# Side-chain changes in an antibody Fv against a Dabb family protein

The target is a Dabb family protein from Microbacteriaceae.

Target sequence: MTLRHIVSWKLAETDPELNRQQRRAIADALETLPALIPEILRLEVGSNIRESDTAHDVVLVADYADEAALDAYIVHPEHEKVAAFVRGLAASRVSVDYLV

Starting Fv, each chain numbered sequentially: VH: EVQLQQSGPELVQPGASVKISCKTSGYISIYDLIHWVKQSHGKSLEWIGGIVPGYGFTSYKQSFKDKATLTVDKSSSTAYMELNSLTSEDSAVYYCATTNYDYWGQGTLVTVSA VL: DILLTQSPAILSVSPGERVSFSCRASQSIDNYLHWFQQRINGSPRLLIEYVSKLASGIPSRFSGSGSGTDFTLTINSVESEDIADYYCQQDEHKPWTFGSGTKLEIK

Predicted structure:
Amino acid sequence: MTLRHIVSWKLAETDPELNRQQRRAIADALETLPALIPEILRLEVGSNIRESDTAHDVVLVADYADEAALDAYIVHPEHEKVAAFVRGLAASRVSVDYLV
Amino acid sequence: EVQLQQSGPELVQPGASVKISCKTSGYISIYDLIHWVKQSHGKSLEWIGGIVPGYGFTSYKQSFKDKATLTVDKSSSTAYMELNSLTSEDSAVYYCATTNYDYWGQGTLVTVSA
Amino acid sequence: DILLTQSPAILSVSPGERVSFSCRASQSIDNYLHWFQQRINGSPRLLIEYVSKLASGIPSRFSGSGSGTDFTLTINSVESEDIADYYCQQDEHKPWTFGSGTKLEIK
């Protein structure tokens, strides 16, 4: 059993070019974490390609061994910095955690 | 260790502009933010906005979008906040702080005289 | 905007007493609640992040608890140096907001 952690963000930036730059920067930042945080079993970042009233802009899909591993990831100093960076650019966030 | 040194107090006339600096020493990553926070006398803290110095990305509280402009000079490791069209409501202490608020500048008092 | 309501506005206690500070959010902010201390003429100082994680250099007499909308900062045994204003802050939903503050006085 693995725990799958999915987080989706809508960015505050409305200029399409700046928004795309921010999506890239967020992906780059999140992708630094697997090398720094051993609890991350898998991590991928996706950028939205279909615009709609309900669409977000960026998604994180990551896997952890269990809830304890996810909790360790959440409080990890490297994660805290990246999370603050992403939240600084985001207007809203939603998440789902489930067993795979 | 990170240190934030802000520019000194400002006494300004209504309608003027002021530019406050926040110089960072010590290591920060390209993903770090500099937050700006307002505290009017006897009142709580209010988030104004933030800037990511590595990219120049900014985010503002809506009420400050037309009041404040955040910039950075990467070569001097200095973040700036410019406040325009000053009124007495803008008299406050203004702080800069790092990403997780673990380091704060000493504050810059701005007084808008009548 | 998320309103953070701190109560009471003023706490007046004797040295060595246990004191608790309340912060209530107008909607759920999960665990994205942080606590700050501000001494007179000082800058804010991070005490606790993510509800209960003690910040670096903060004495163990400080602790935090809660979830969702109701959060508590506790000082187990108040010392004279704890005279300050205390603020909660949330960064779950923009704009990020601070609470109204609670002033701690020592009798």

Nothing here was measured: all structures and effects on binding are computed predictions.

## 1. Round one

Q: Assume heavy L33K + light D91W are introduced. Heavy Leu33 (CDR-H1) has no stable contact, while light Asp91 (CDR-L3) holds target Arg87 by a salt bridge and a backbone hydrogen bond. Is binding predicted to drop?

A: Yes, it is predicted to drop, so the starting design remains the parent. Heavy Lys33 only grazes target Gly88. Light Trp91 rests against Arg87 but cannot balance its charge, a likely cost. Light Glu92 switches its salt bridge from target Arg93 to Arg87.

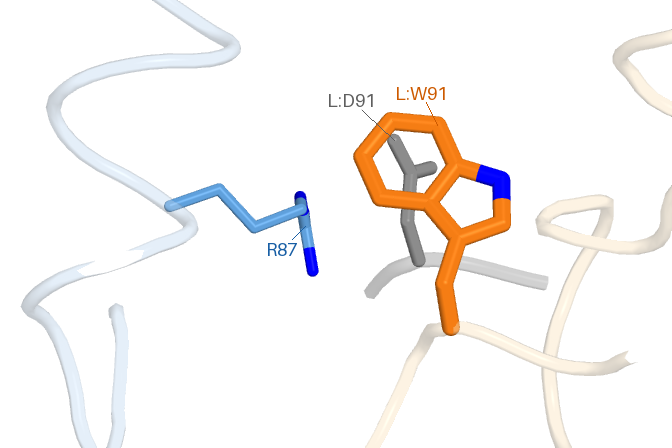
Light D91W beside target Arg87, with the old side chain gray, the new one orange and the target blue. The close-ups each come from a single predicted structure, whose polar contacts are dashed; only those that persist from model to model count as bonds in the text.

## 2. Round two

Q: Light Tyr32 (CDR-L1) lies against target Arg87 and Arg93, hydrogen-bonding to the latter, and light Asp91 pairs with Arg87. Would light Y32K + D91I disrupt binding?

A: Yes, predicted binding is severely disrupted, and the parent stays. No reliable pose emerges. Adding a positive charge and removing a negative one probably suits two arginines poorly.

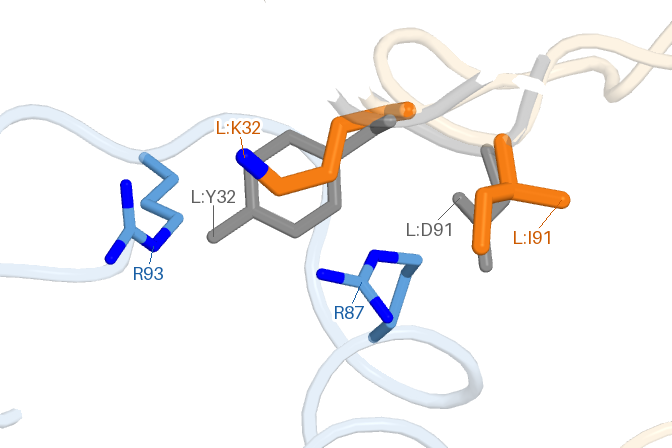
Light Y32K + D91I with target Arg87 and Arg93.

## 3. Round three

Q: Heavy Ser59 (CDR-H2) brushes target Gly88, and light Glu92 (CDR-L3) forms a salt bridge with target Arg93. What happens to binding with heavy S59R + light E92Y?

A: Predicted binding deteriorates sharply, and the pair is discarded. The placement of the Fv is uncertain. The lost acid, crowding by the long arginine, or both could be responsible.

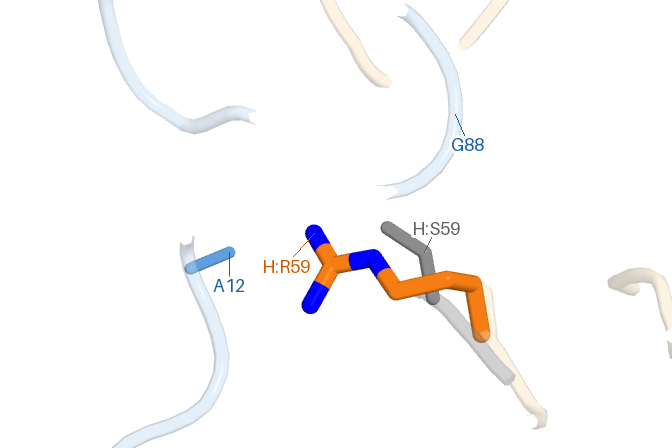
Heavy S59R near target Ala12 and Gly88.

## 4. Round four

Q: Assume heavy Y55S + light Y50F are introduced. Heavy Tyr55 (CDR-H2) covers target Ala25 and Phe85; light Tyr50 (CDR-L2) touches target Glu80 and hydrogen-bonds to Arg87. Is binding predicted to drop?

A: Yes, it is predicted to drop steeply, leaving the parent in place. The model finds no convincing pose. Serine gives up a ring over a hydrophobic patch and phenylalanine gives up a hydroxyl; either loss may matter.

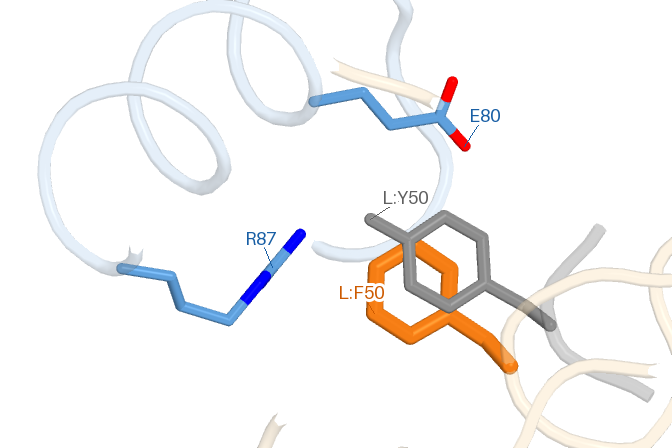
Light Y50F with target Glu80 and Arg87.

## 5. Round five

Q: Light Lys53 (CDR-L2) forms a salt bridge with target Glu80. Light Lys94 (CDR-L3) lies on target Gly88 and hydrogen-bonds to its backbone. Would light K53R + K94V disrupt binding?

A: No, predicted binding is enhanced, and this becomes the parent. Light Arg53 keeps the bridge, while light Val94 still covers Gly88 and adds a backbone-to-backbone hydrogen bond with target Ala90. Light His93 now engages target Ala91, light Asp30 pairs with target Arg93, and light Glu49 no longer sits near the like-charged Glu80. Valine favors an extended backbone and may help align the loop, though its effect is not isolated.

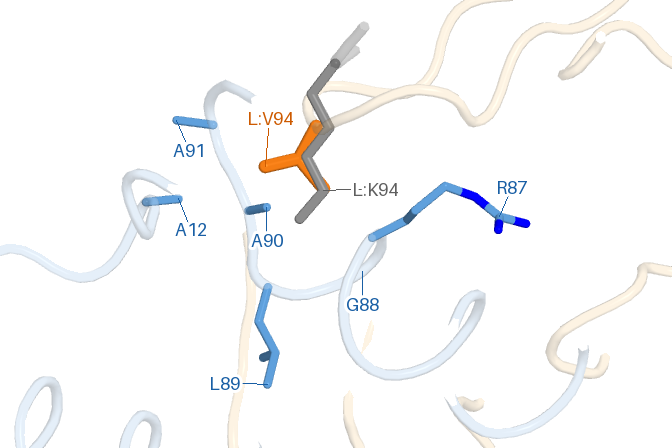
Light K94V with target Ala12 and Arg87 through Ala91.

## 6. Round six

Q: Neither heavy Gly54 (CDR-H2) nor heavy Asp102 (CDR-H3) contacts the target consistently. What happens to binding with heavy G54A + D102K?

A: Predicted binding improves, and both changes carry forward. Neither new residue makes a stable contact, but heavy Tyr31 gains target Val82 and heavy Leu33 gains target Gly88. The effect may be indirect; the contacts do not reveal its cause.

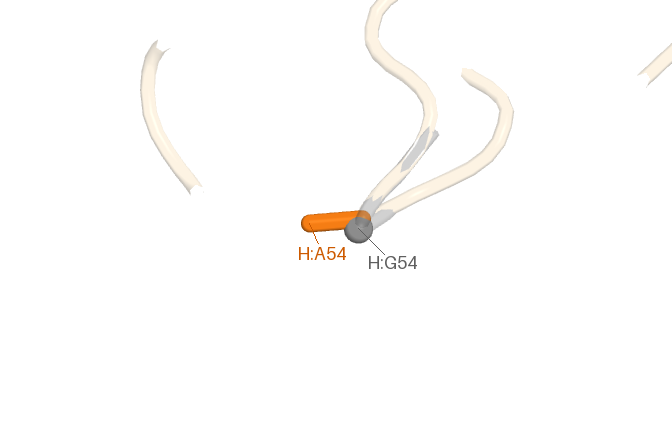
Heavy G54A, with no target residue close enough to draw.

## 7. Round seven

Q: Assume heavy S29R is introduced in CDR-H1, where the serine just skims target Lys81. Is binding predicted to drop?

A: Yes, it is predicted to drop, and the serine stays. Heavy Arg29 forms a salt bridge with target Glu78, which does not explain the decline. Perhaps the cost of a long, positive side chain near Lys81 outweighs the new pairing.

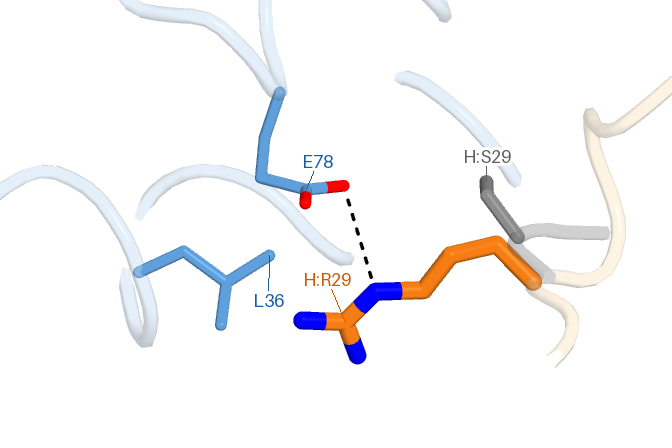
Heavy S29R near target Leu36 and Glu78, with the old binder laid onto the new pose.

## 8. Round eight

Q: Heavy Tyr31 (CDR-H1) spans target Ala29, Lys81, Val82 and Phe85, while heavy Ser59 lightly meets target Gly88. Would heavy Y31Q + S59Y disrupt binding?

A: Yes, predicted binding is badly disrupted, so the parent stands. Heavy Gln31 keeps only Ala29 and Phe85. Heavy Tyr59 reaches target Gly88 and Leu89, but heavy Leu33 loses Gly88, heavy Tyr55 loses Phe85 and heavy Phe57 loses Leu89. The added ring may displace its neighbors, compounding the thinner coverage by glutamine.

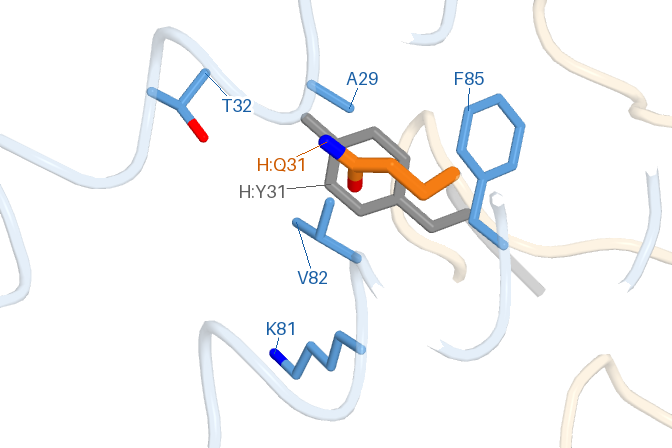
Heavy Y31Q with target Ala29, Thr32, Lys81, Val82 and Phe85.

## 9. Round nine

Q: Heavy Phe57 (CDR-H2) nestles against target Gln21, Gln22, Ala25 and Leu89, and light Tyr32 rests on target Arg87. What happens to binding with heavy F57Q + light Y32D?

A: Predicted binding deteriorates greatly, and neither change is kept. There is no dependable pose to inspect. Glutamine probably replaces the ring's broad nonpolar face poorly, and an acid near Arg87 does not rescue the pair.

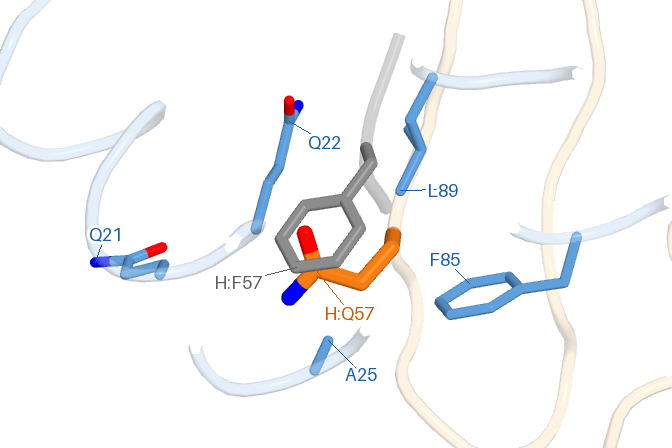
Heavy F57Q with target Gln21, Gln22, Ala25, Phe85 and Leu89.

## 10. Round ten

Q: Assume heavy F57D + light E92M are introduced, replacing that same ring and the partner of target Arg93. Is binding predicted to drop?

A: Yes, a large drop is predicted, and the parent is retained. The complex is again poorly defined. Aspartate would put a charge against target Ala25 and Leu89, while methionine cannot form a salt bridge. Both are plausible causes.

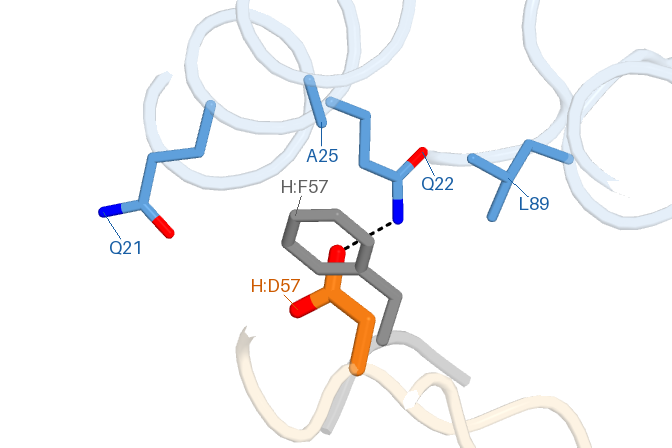
Heavy F57D with target Gln21, Gln22, Ala25 and Leu89.

## 11. Round eleven

Q: Light Trp96 (CDR-L3) initially touched target Arg87 and Gly88 but has no stable contact in the parent. Would light W96F disrupt binding?

A: No, it enhances predicted binding and gives a new parent. Light Phe96 settles against both residues. This change acts alone, suggesting that the smaller ring fits the space better.

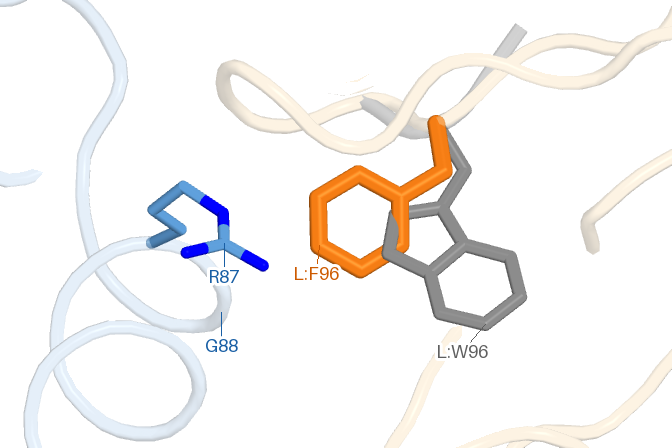
Light W96F with target Arg87 and Gly88.

## 12. Round twelve

Q: Heavy Leu33 now only grazes target Gly88, and light His93 (CDR-L3) leans on target Ala91. What happens to binding with heavy L33H + light H93V?

A: Predicted binding improves, and the pair joins the parent. Heavy His33 hydrogen-bonds to the backbone of target Phe85 and contacts Gly88 and Leu89, which lysine did not achieve. Light Val93 extends across target Ala90, Ala91 and Ser92. Heavy Thr99 regains target Ala84, and light Tyr32 regains target Arg93. Both new side chains seem to follow the surface more closely, so the credit cannot be divided.

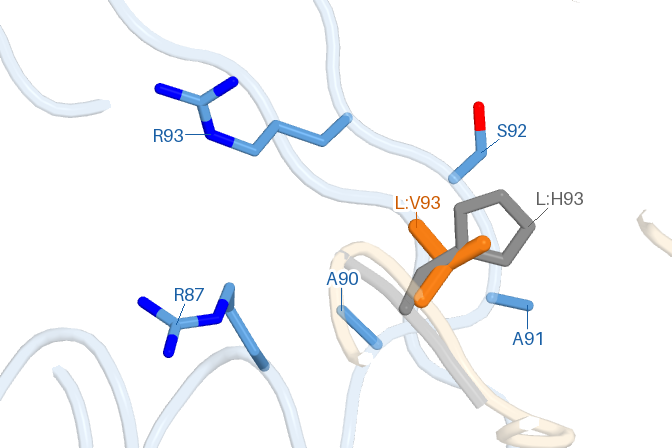
Light H93V with target Arg87 and Ala90 through Arg93.

## 13. Round thirteen

Q: Assume heavy Y31K + light Y32N are introduced. The heavy tyrosine covers target Ala29, Lys81, Val82 and Phe85; the light one touches target Arg87 and Arg93. Is binding predicted to drop?

A: No, it is predicted to stay about level, and the parent is unchanged. Heavy Lys31 keeps the same partners, probably through its long hydrocarbon stem. Light Asn32 loses Arg93 but touches and hydrogen-bonds to Arg87. Neither ring appears essential.

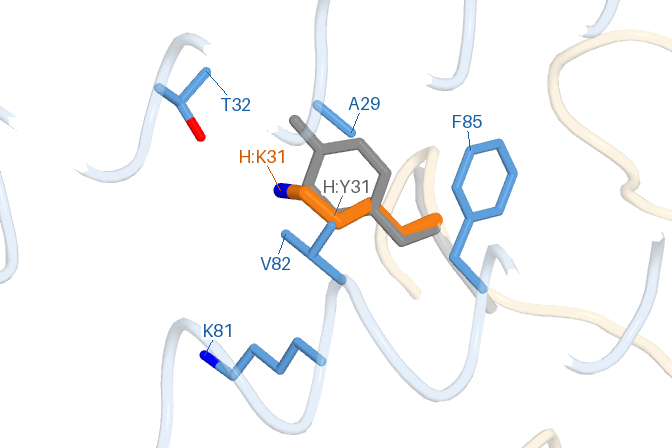
Heavy Y31K with target Ala29, Thr32, Lys81, Val82 and Phe85.

## 14. Round fourteen

Q: Light Ile29 (CDR-L1) has no regular target contact, and light Glu92 pairs with target Arg93. Would light I29V + E92D disrupt binding?

A: No, predicted binding looks undisturbed, and the parent stays. Light Val29 also lacks stable contact, light Asp92 preserves the bridge, and light Val93 loses target Ala90. Given the tyrosine and methionine results, charge seems to matter more than length at light position 92.

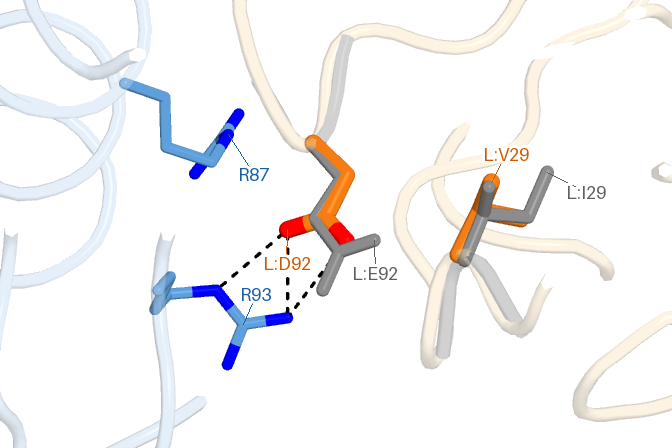
Light I29V + E92D with target Arg87 and Arg93.

## 15. Round fifteen

Q: Heavy Thr99 (CDR-H3) touches target Ala84, and light Asp30 (CDR-L1) forms a salt bridge with target Arg93. What happens to binding with heavy T99F + light D30W?

A: Predicted binding stays roughly level, and the changes are not adopted. Heavy Phe99 makes no lasting contact, light Trp30 meets target Ile74, and light Tyr32 loses Arg93. The new packing may offset the losses, or those contacts may contribute little.

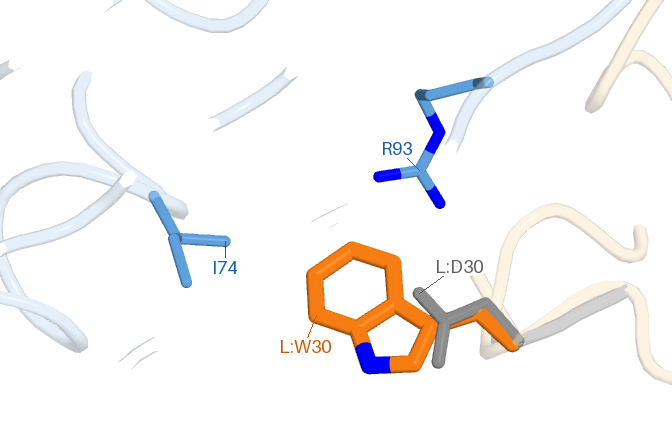
Light D30W with target Ile74 and Arg93.

## What the predictions favor

The best design comes from round twelve and carries heavy L33H + G54A + D102K and light K53R + H93V + K94V + W96F. It is predicted to bind far better than the start, with a confidently modelled interface.

Final sequence: VH: EVQLQQSGPELVQPGASVKISCKTSGYISIYDHIHWVKQSHGKSLEWIGGIVPAYGFTSYKQSFKDKATLTVDKSSSTAYMELNSLTSEDSAVYYCATTNYKYWGQGTLVTVSA VL: DILLTQSPAILSVSPGERVSFSCRASQSIDNYLHWFQQRINGSPRLLIEYVSRLASGIPSRFSGSGSGTDFTLTINSVESEDIADYYCQQDEVVPFTFGSGTKLEIK

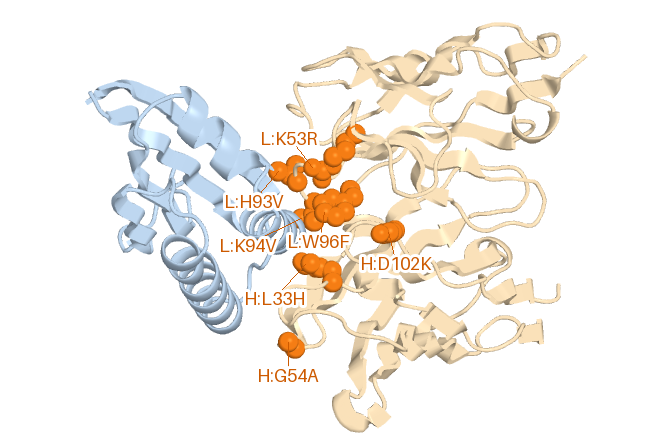
The final complex, with the target pale blue, the binder pale orange and the changed side chains as orange spheres.

On the heavy chain, the predictions favor aromatic Tyr55 and Phe57 over the helical patch of target Ala25, Phe85 and Leu89. Position 31 suits a side chain that also reaches target Lys81 and Val82, and His33 supplies a hydrogen bond to the target backbone.

On the light chain, they favor acids at 91 and 92 for target Arg87 and Arg93, with Tyr50 and a positive residue at 53 facing target Glu80. Compact valines at 93 and 94 and phenylalanine at 96 suit the target stretch from Arg87 to Ser92.

They argue against arginine at heavy 29. With less certainty, since these changes come in pairs, they also disfavor bulk at heavy 59, small or polar replacements for heavy Tyr55 and Phe57, charge at light 32, and loss of the acid at light 91 or 92.